Designing a nanobody against a GST N-terminal domain-containing protein

The target, a GST N-terminal domain-containing protein: MSDTTSRPIVYFKNNCPFCLKVKLFLLEAGMMDDVEIREFEPGSKQEKEIRAELDTRLEKVSFPSAQLEPGRYIAESDDIIAFLAARSGREPASMPVLNNYVEGALKPMLKLWKENLELKAAAA

The starting nanobody, numbered sequentially along its chain: QVQLVETGGGLVQPGGSLRLSCTASGFDLEDYSVTWYRQAPGKQRELVAVILRSGGFVNYTDSVRGRFTISRDNTKNMVYLQMNSLKPEDTAVYYCNVNFGPSWGQGTQVTVSS

A model of the two together, with the target as the first chain:
Amino acid sequence: MSDTTSRPIVYFKNNCPFCLKVKLFLLEAGMMDDVEIREFEPGSKQEKEIRAELDTRLEKVSFPSAQLEPGRYIAESDDIIAFLAARSGREPASMPVLNNYVEGALKPMLKLWKENLELKAAAA
Amino acid sequence: QVQLVETGGGLVQPGGSLRLSCTASGFDLEDYSVTWYRQAPGKQRELVAVILRSGGFVNYTDSVRGRFTISRDNTKNMVYLQMNSLKPEDTAVYYCNVNFGPSWGQGTQVTVSS
């Protein structure tokens, strides 16, 4: 499927686990060329510019975010994946690399992080 | 217990209509994007339609665009798939789910046959 009237824009913060989830989906679905990627290093000039754009369009700026078509912005990695998955027709959870990351790394990491916070609160 | 239940399938003639329902128990669908999938015998499960949690954003696979409509009623914790102008190629078991959600339900059979 070649060029359409506009490509969605996806905004990534480097070193963000939820941004990696969307990037893995794009790679595994073969959709890297179907979107425009705007990625920034935390603390960079590009971060400031991207946040300024998104602050006018989203109630709360977070990453990843996407502009699905001109003027229509969303956030949340699962929503971005769900919307884009319609082009591939594939179930995101059936993608083995993406699923392995989500179930084998991301979810366990979030669980351990939550437990760490609870342990620190109890120790205080 | 967390689960999704699909209903509304049946046998219809080509050109007919059906409305499928997706009901969740144990969690609120309004907090999730919900996707309808289908699986024909011998084929991989494929995405049919998605409705984002913000409600105004929907998307469809090309083969159903213009014929199927996904919608939600958060007050009933339900998502629907209105299927019009049905074709034999739409014959499949239909499932709903959320990204990386609970185990798949039983699904609901749609058969389009003359």

All structures and outcomes here are computed predictions, and none comes from a laboratory measurement.

1. The replacements S33L, F57E, N59D and N99I are predicted to destabilize the complex severely. In the starting binder, S33 in CDR1 hydrogen-bonds to target D79, and N99 in CDR3 rests against target D78. In CDR2, F57 lies against the target's L68 and R72, while N59 hydrogen-bonds to the backbone of its F83. The variant has no reliable docking, so the cause is uncertain, though leucine cannot form the serine's hydrogen bond.

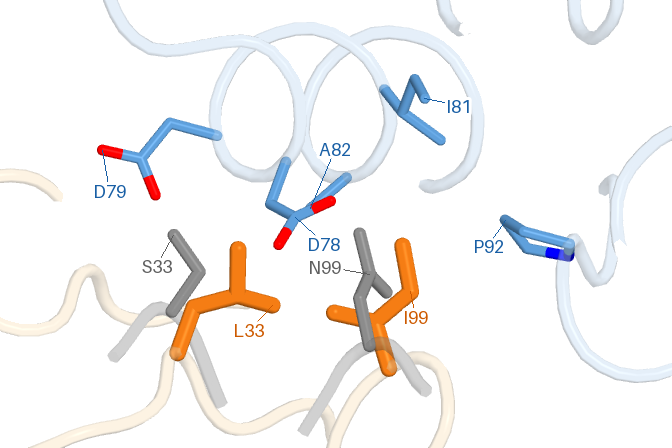
Binder N99I and S33L near target D78, D79 and I81, with old side chains gray, new ones orange and target residues blue. Dashes in these pictures mark polar contacts in a single prediction; the description keeps to bonds found in a majority of the models.

2. V58T, N59S, N99D and F100L, again made on the starting design, are expected to reduce affinity sharply. Binder V58 only grazes target F83, whereas F100 covers target P92 and A93. No dependable binding arrangement emerges. One plausible problem is that the new aspartate brings a negative charge close to target D78.

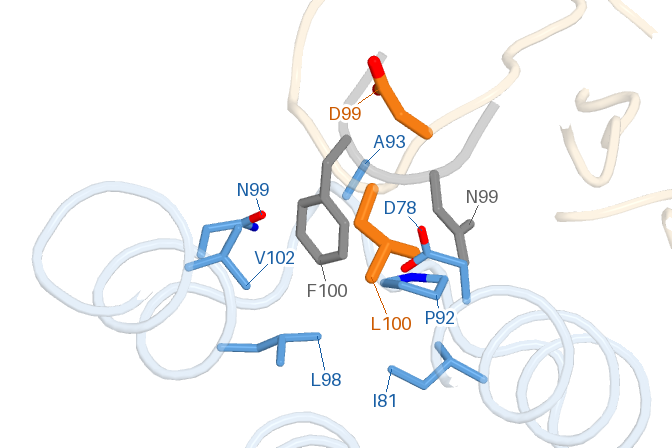
Binder F100L and N99D beside target D78, P92 and A93.

3. Together, L52I, F57Y, V58I and N99D are predicted to impair binding greatly. Binder L52, in CDR2, normally nestles among target I74, D79 and F83. The CDR2 replacements are conservative, which makes the recurring aspartate a suspect, but without a trustworthy structure none can be singled out.

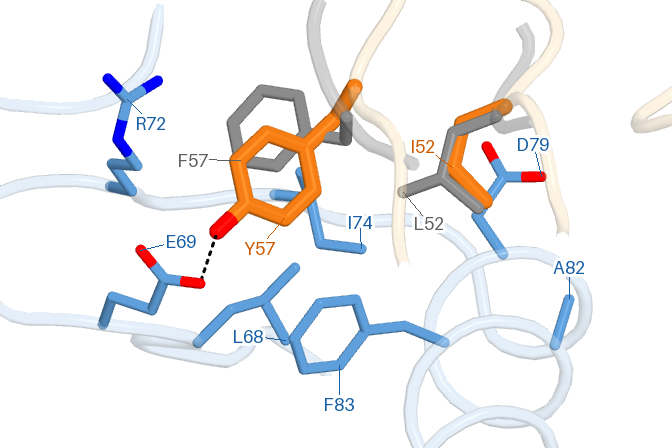
Binder F57Y and L52I near target L68, R72, I74 and F83.

4. With L52N, G56Y, N59T and F100Y, the complex is predicted to be greatly destabilized, and the binder's placement becomes uncertain. Binder G56 hardly reaches target R72, so it has little contact to lose. Asparagine at 52, however, may suit target I74 and F83 poorly, since they offer hydrophobic side chains.

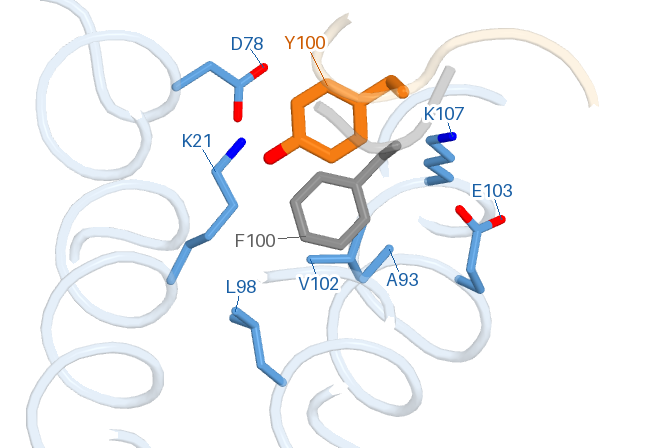
Binder F100Y, overlaid on the earlier pose, near target A93, L98 and V102.

5. S33I, R53N, F57W and F100L are expected to reduce affinity steeply. Binder R53, in CDR2, forms a salt bridge with target D79, which neutral asparagine cannot reproduce. With S33 also gone, that aspartate loses its original polar partners. This may matter, but the modelled complex is too uncertain to confirm it.

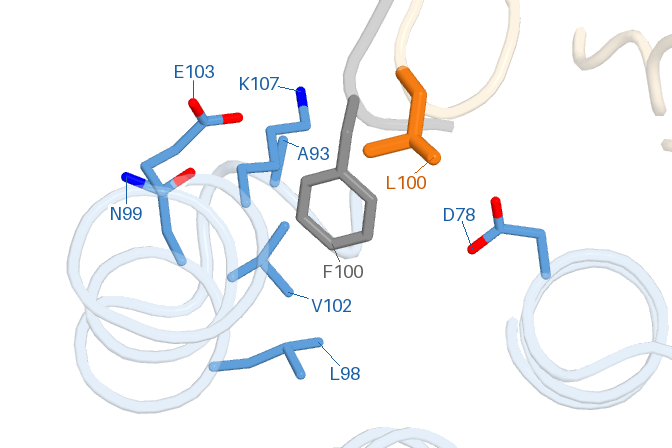
Binder F100L, overlaid on the earlier pose, near target A93, L98 and V102.

6. G56N, F57I, N99L and F100W are predicted to stabilize the complex, and this variant becomes the best design so far. Binder L99 keeps the contact with target D78 and adds I81 and P92. W100 trades target P92 for L98 and V102, retains A93 and hydrogen-bonds to D78. I57 adds target F83 to L68 and R72, while N56 makes no lasting contact. Broader hydrophobic coverage probably helps, although the credit cannot be divided.

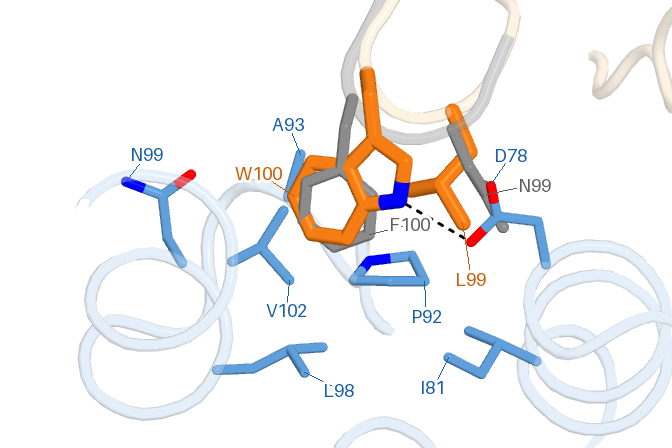
Binder F100W and N99L among target D78, I81, P92, L98 and V102.

7. Applied to this new design, R53A, I57Y, N59K and L99S are predicted to impair binding severely, leaving no credible docking. Alanine cannot form the salt bridge to target D79, and serine is probably too small to cover target I81 and P92 as leucine does.

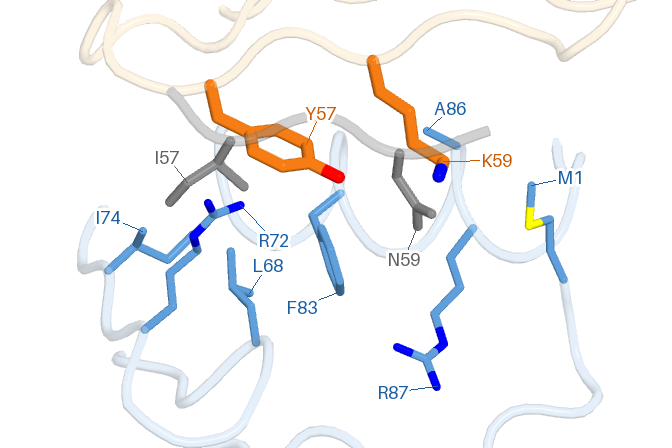
Binder I57Y and N59K near target L68, R72, F83 and A86.

8. The pair L52Y and N59W is expected to reduce affinity greatly. Both original binder residues touch target F83, and N59 also meets target A86. Two large rings might crowd this part of the helix, though the prediction gives no reliable structure in which to check.

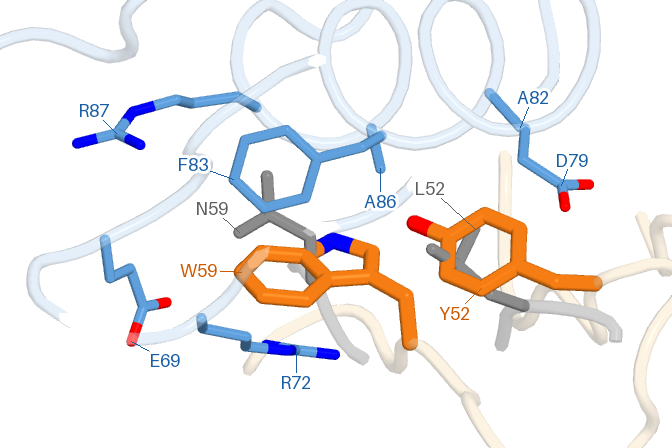
Binder L52Y and N59W around target D79, F83 and A86.

9. L52Y with L99N is predicted to destabilize the complex drastically, and the binder has no settled position. Asparagine at 99 is tolerated in the starting design, so suspicion falls on the tyrosine. Still, giving up leucine's contacts with target I81 and P92 could contribute.

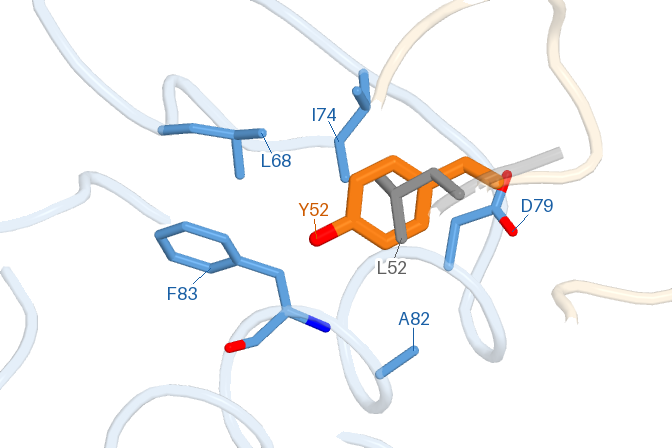
Binder L52Y near target I74, D79 and F83.

10. L52I, R53A, N56H and V58F are predicted to impair binding. Binder I52 keeps target D79 and F83 but loses I74, and A53 merely brushes D79 where arginine made a salt bridge. H56 stays clear of the target, and F58 touches F83 as faintly as valine did. The lost charge pair is a likely cost.

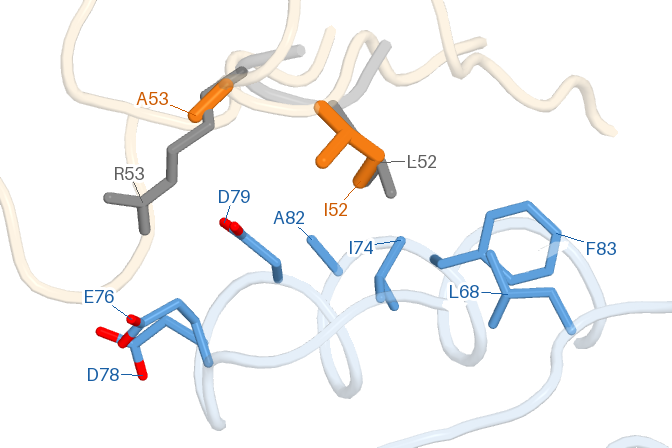
Binder L52I and R53A near target I74, D79 and F83.

11. A large reduction in affinity is expected from L52Y, R53P, I57Y and L99V. No convincing complex is found. Proline removes the charge facing target D79 and restricts the CDR2 backbone, while the tyrosines may be a poor fit beside target F83.

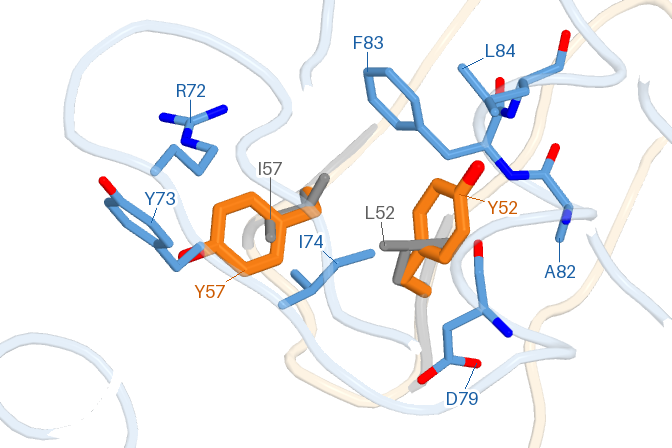
Binder L52Y and I57Y, overlaid on the earlier pose, near target R72, I74 and F83.

12. S33K, L52M, R53Q and I57M are predicted to destabilize the complex greatly. Binder S33, L52 and R53 all meet target D79, so its surroundings change at once. Lysine might seem able to take over arginine's charge pairing, but the binder finds no reliable orientation, and the reason remains open.

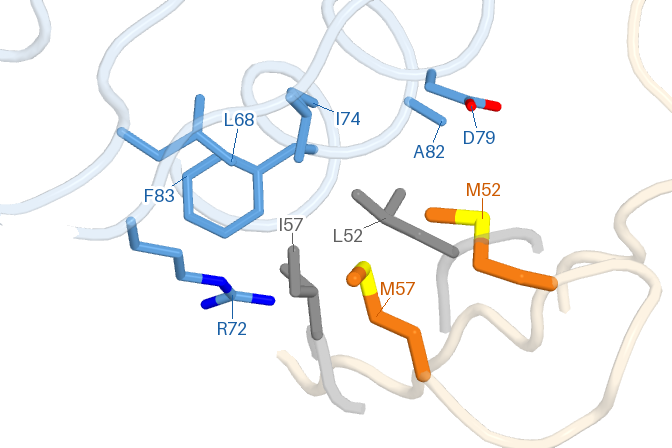
Binder L52M and I57M near target L68, R72, D79 and F83.

13. R53K, V58F, N59E and W100H are expected to reduce affinity. New polar contacts appear: binder K53 shifts its salt bridge to target E76, E59 pairs with target R87, and H100 hydrogen-bonds to the target's N99 and K107. F58 remains peripheral. However, the binder loses its hydrogen bond to the backbone of target F83, position 100 leaves target D78, A93 and L98, and framework L47 and W104 release target G89 and E91. These losses apparently outweigh the gains.

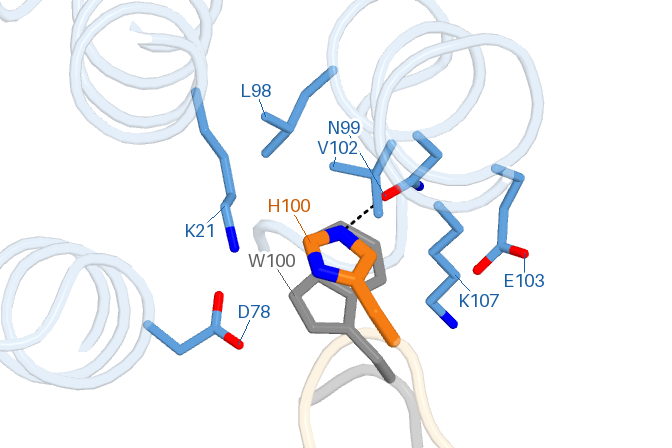
Binder W100H near target L98, N99, V102 and K107.

14. S33T, N56Y, N59T and W100G are predicted to impair binding heavily, and no dependable docking remains. Glycine has no side chain to cover target A93, L98 and V102, and it makes CDR3 more flexible. That may be costly, as may losing binder N59.

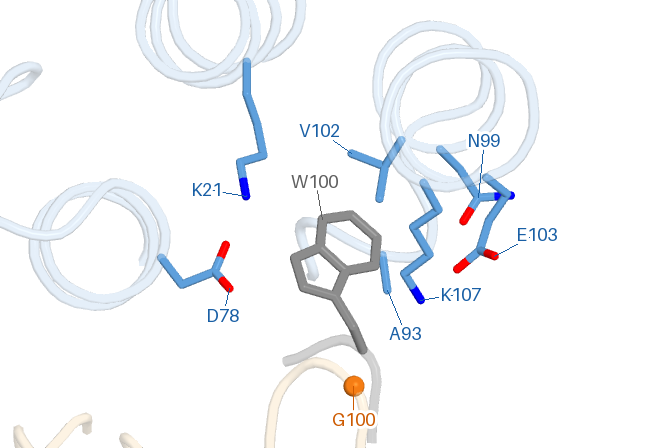
Binder W100G, overlaid on the earlier pose, near target D78, A93 and V102.

15. S33I and V34M are predicted to improve binding, and both are carried forward. Binder I33 exchanges serine's hydrogen bond to target D79 for packing against D78, D79 and A82. Binder V50 gains target A86 and L47 gains R90 and E91, while L52 slips from I74 and F83. M34 has no persistent target contact, so isoleucine is the likelier contributor. S33I also appears in trial 5, showing that a poor combination does not rule out each of its parts.

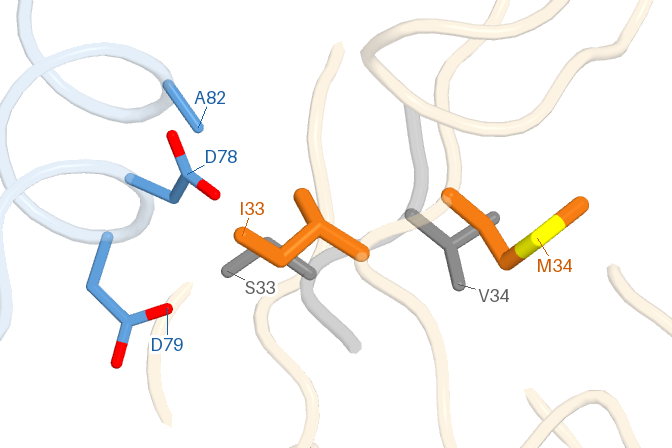
Binder S33I and V34M, with target D78, D79 and A82.

16. D28T, L29V, S54V and L99F are expected to enhance affinity, giving a new best design so far. Binder F99 keeps target A82 and P92 and now touches I81 in place of D78, a more hydrophobic setting that should suit its ring. V54 skims target I74 and D79, T28 and V29 make no stable contact, and L47 leaves target R90 and E91. Phenylalanine is the most evident explanation, but it is not tested alone.

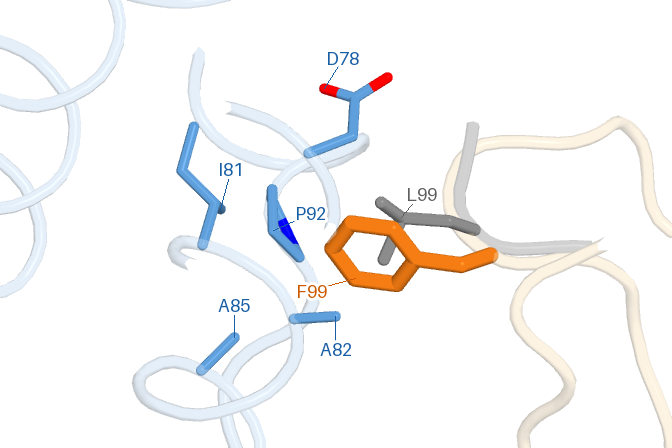
Binder L99F among target I81, A82 and P92.

17. V50F, N59Y, F99I and W100N are predicted to destabilize the complex profoundly, with no trustworthy structure. Binder V50 sits against target A82 and A86, where a ring may lack room. Meanwhile, CDR3 gives up the aromatic side chains that cover the target from I81 to V102.

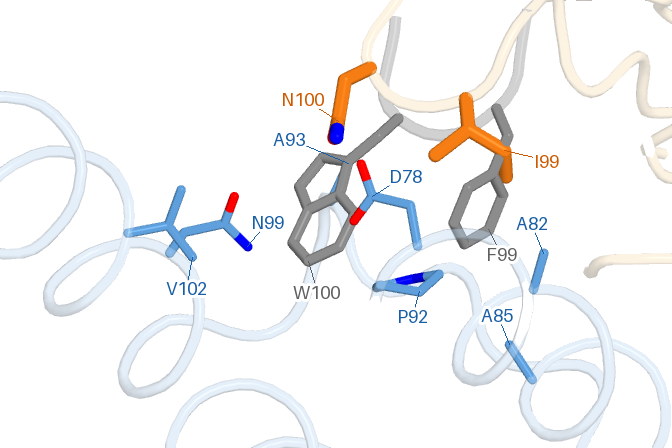
Binder W100N and F99I, overlaid on the earlier pose, near target A82, P92 and V102.

18. L52I and F99D are predicted to impair binding. Binder I52 retains target D79 and F83 and adds A82, whereas D99 loses phenylalanine's hold on target I81, A82 and P92. Binder Y37 gains a hydrogen bond to target E91, but L47 loses its backbone bond to G89. A charge facing a hydrophobic patch is the likelier problem, although L52I is not isolated.

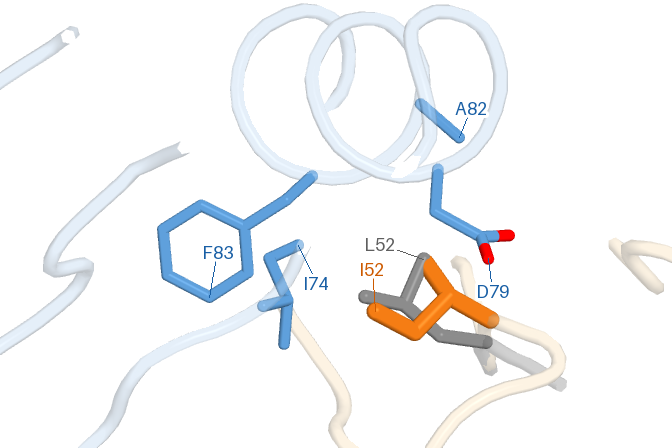
Binder L52I near target D79, A82 and F83.

The best design overall comes from trial 16, includes the replacements of trials 6 and 15, and is predicted to bind far better than the start: QVQLVETGGGLVQPGGSLRLSCTASGFTVEDYIMTWYRQAPGKQRELVAVILRVGNIVNYTDSVRGRFTISRDNTKNMVYLQMNSLKPEDTAVYYCNVFWGPSWGQGTQVTVSS

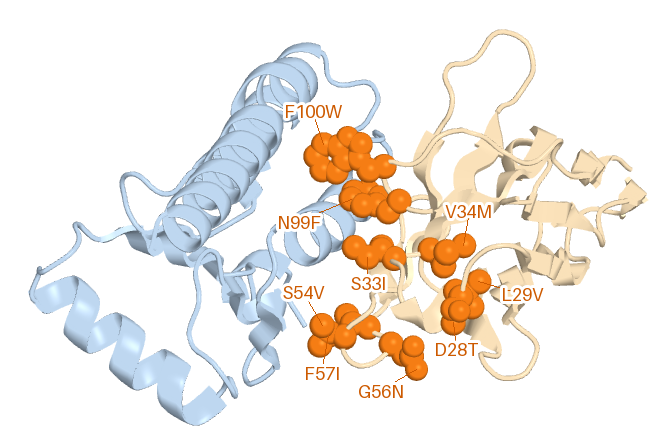
The whole final complex, with the target pale blue, the binder pale orange and side chains that differ from the start as orange spheres.

The predictions favor a binder that covers the target helix around D78 to A86 and the surface that follows it. In CDR3, they favor leucine or phenylalanine at 99, against target I81, A82 and P92, and tryptophan at 100, reaching target A93, L98 and V102. Along the helix, they favor aliphatic side chains: binder I33, V50, L52 and I57, the last also meeting target L68 and R72.

The favored polar anchors are binder R53, paired with target D79, and N59, bonded to the backbone of target F83. Every variant replacing either fares worse, though always alongside other replacements. The framework also takes part, with binder Y37 and R45 at target E91, and backbone hydrogen bonds from L47 and T61 to target G89 and A86.

On this evidence, avoid aspartate at binder position 99, a small side chain at 100 and tyrosine at 52. New polar contacts are not expected to pay if they cost the existing packing and backbone hydrogen bonds.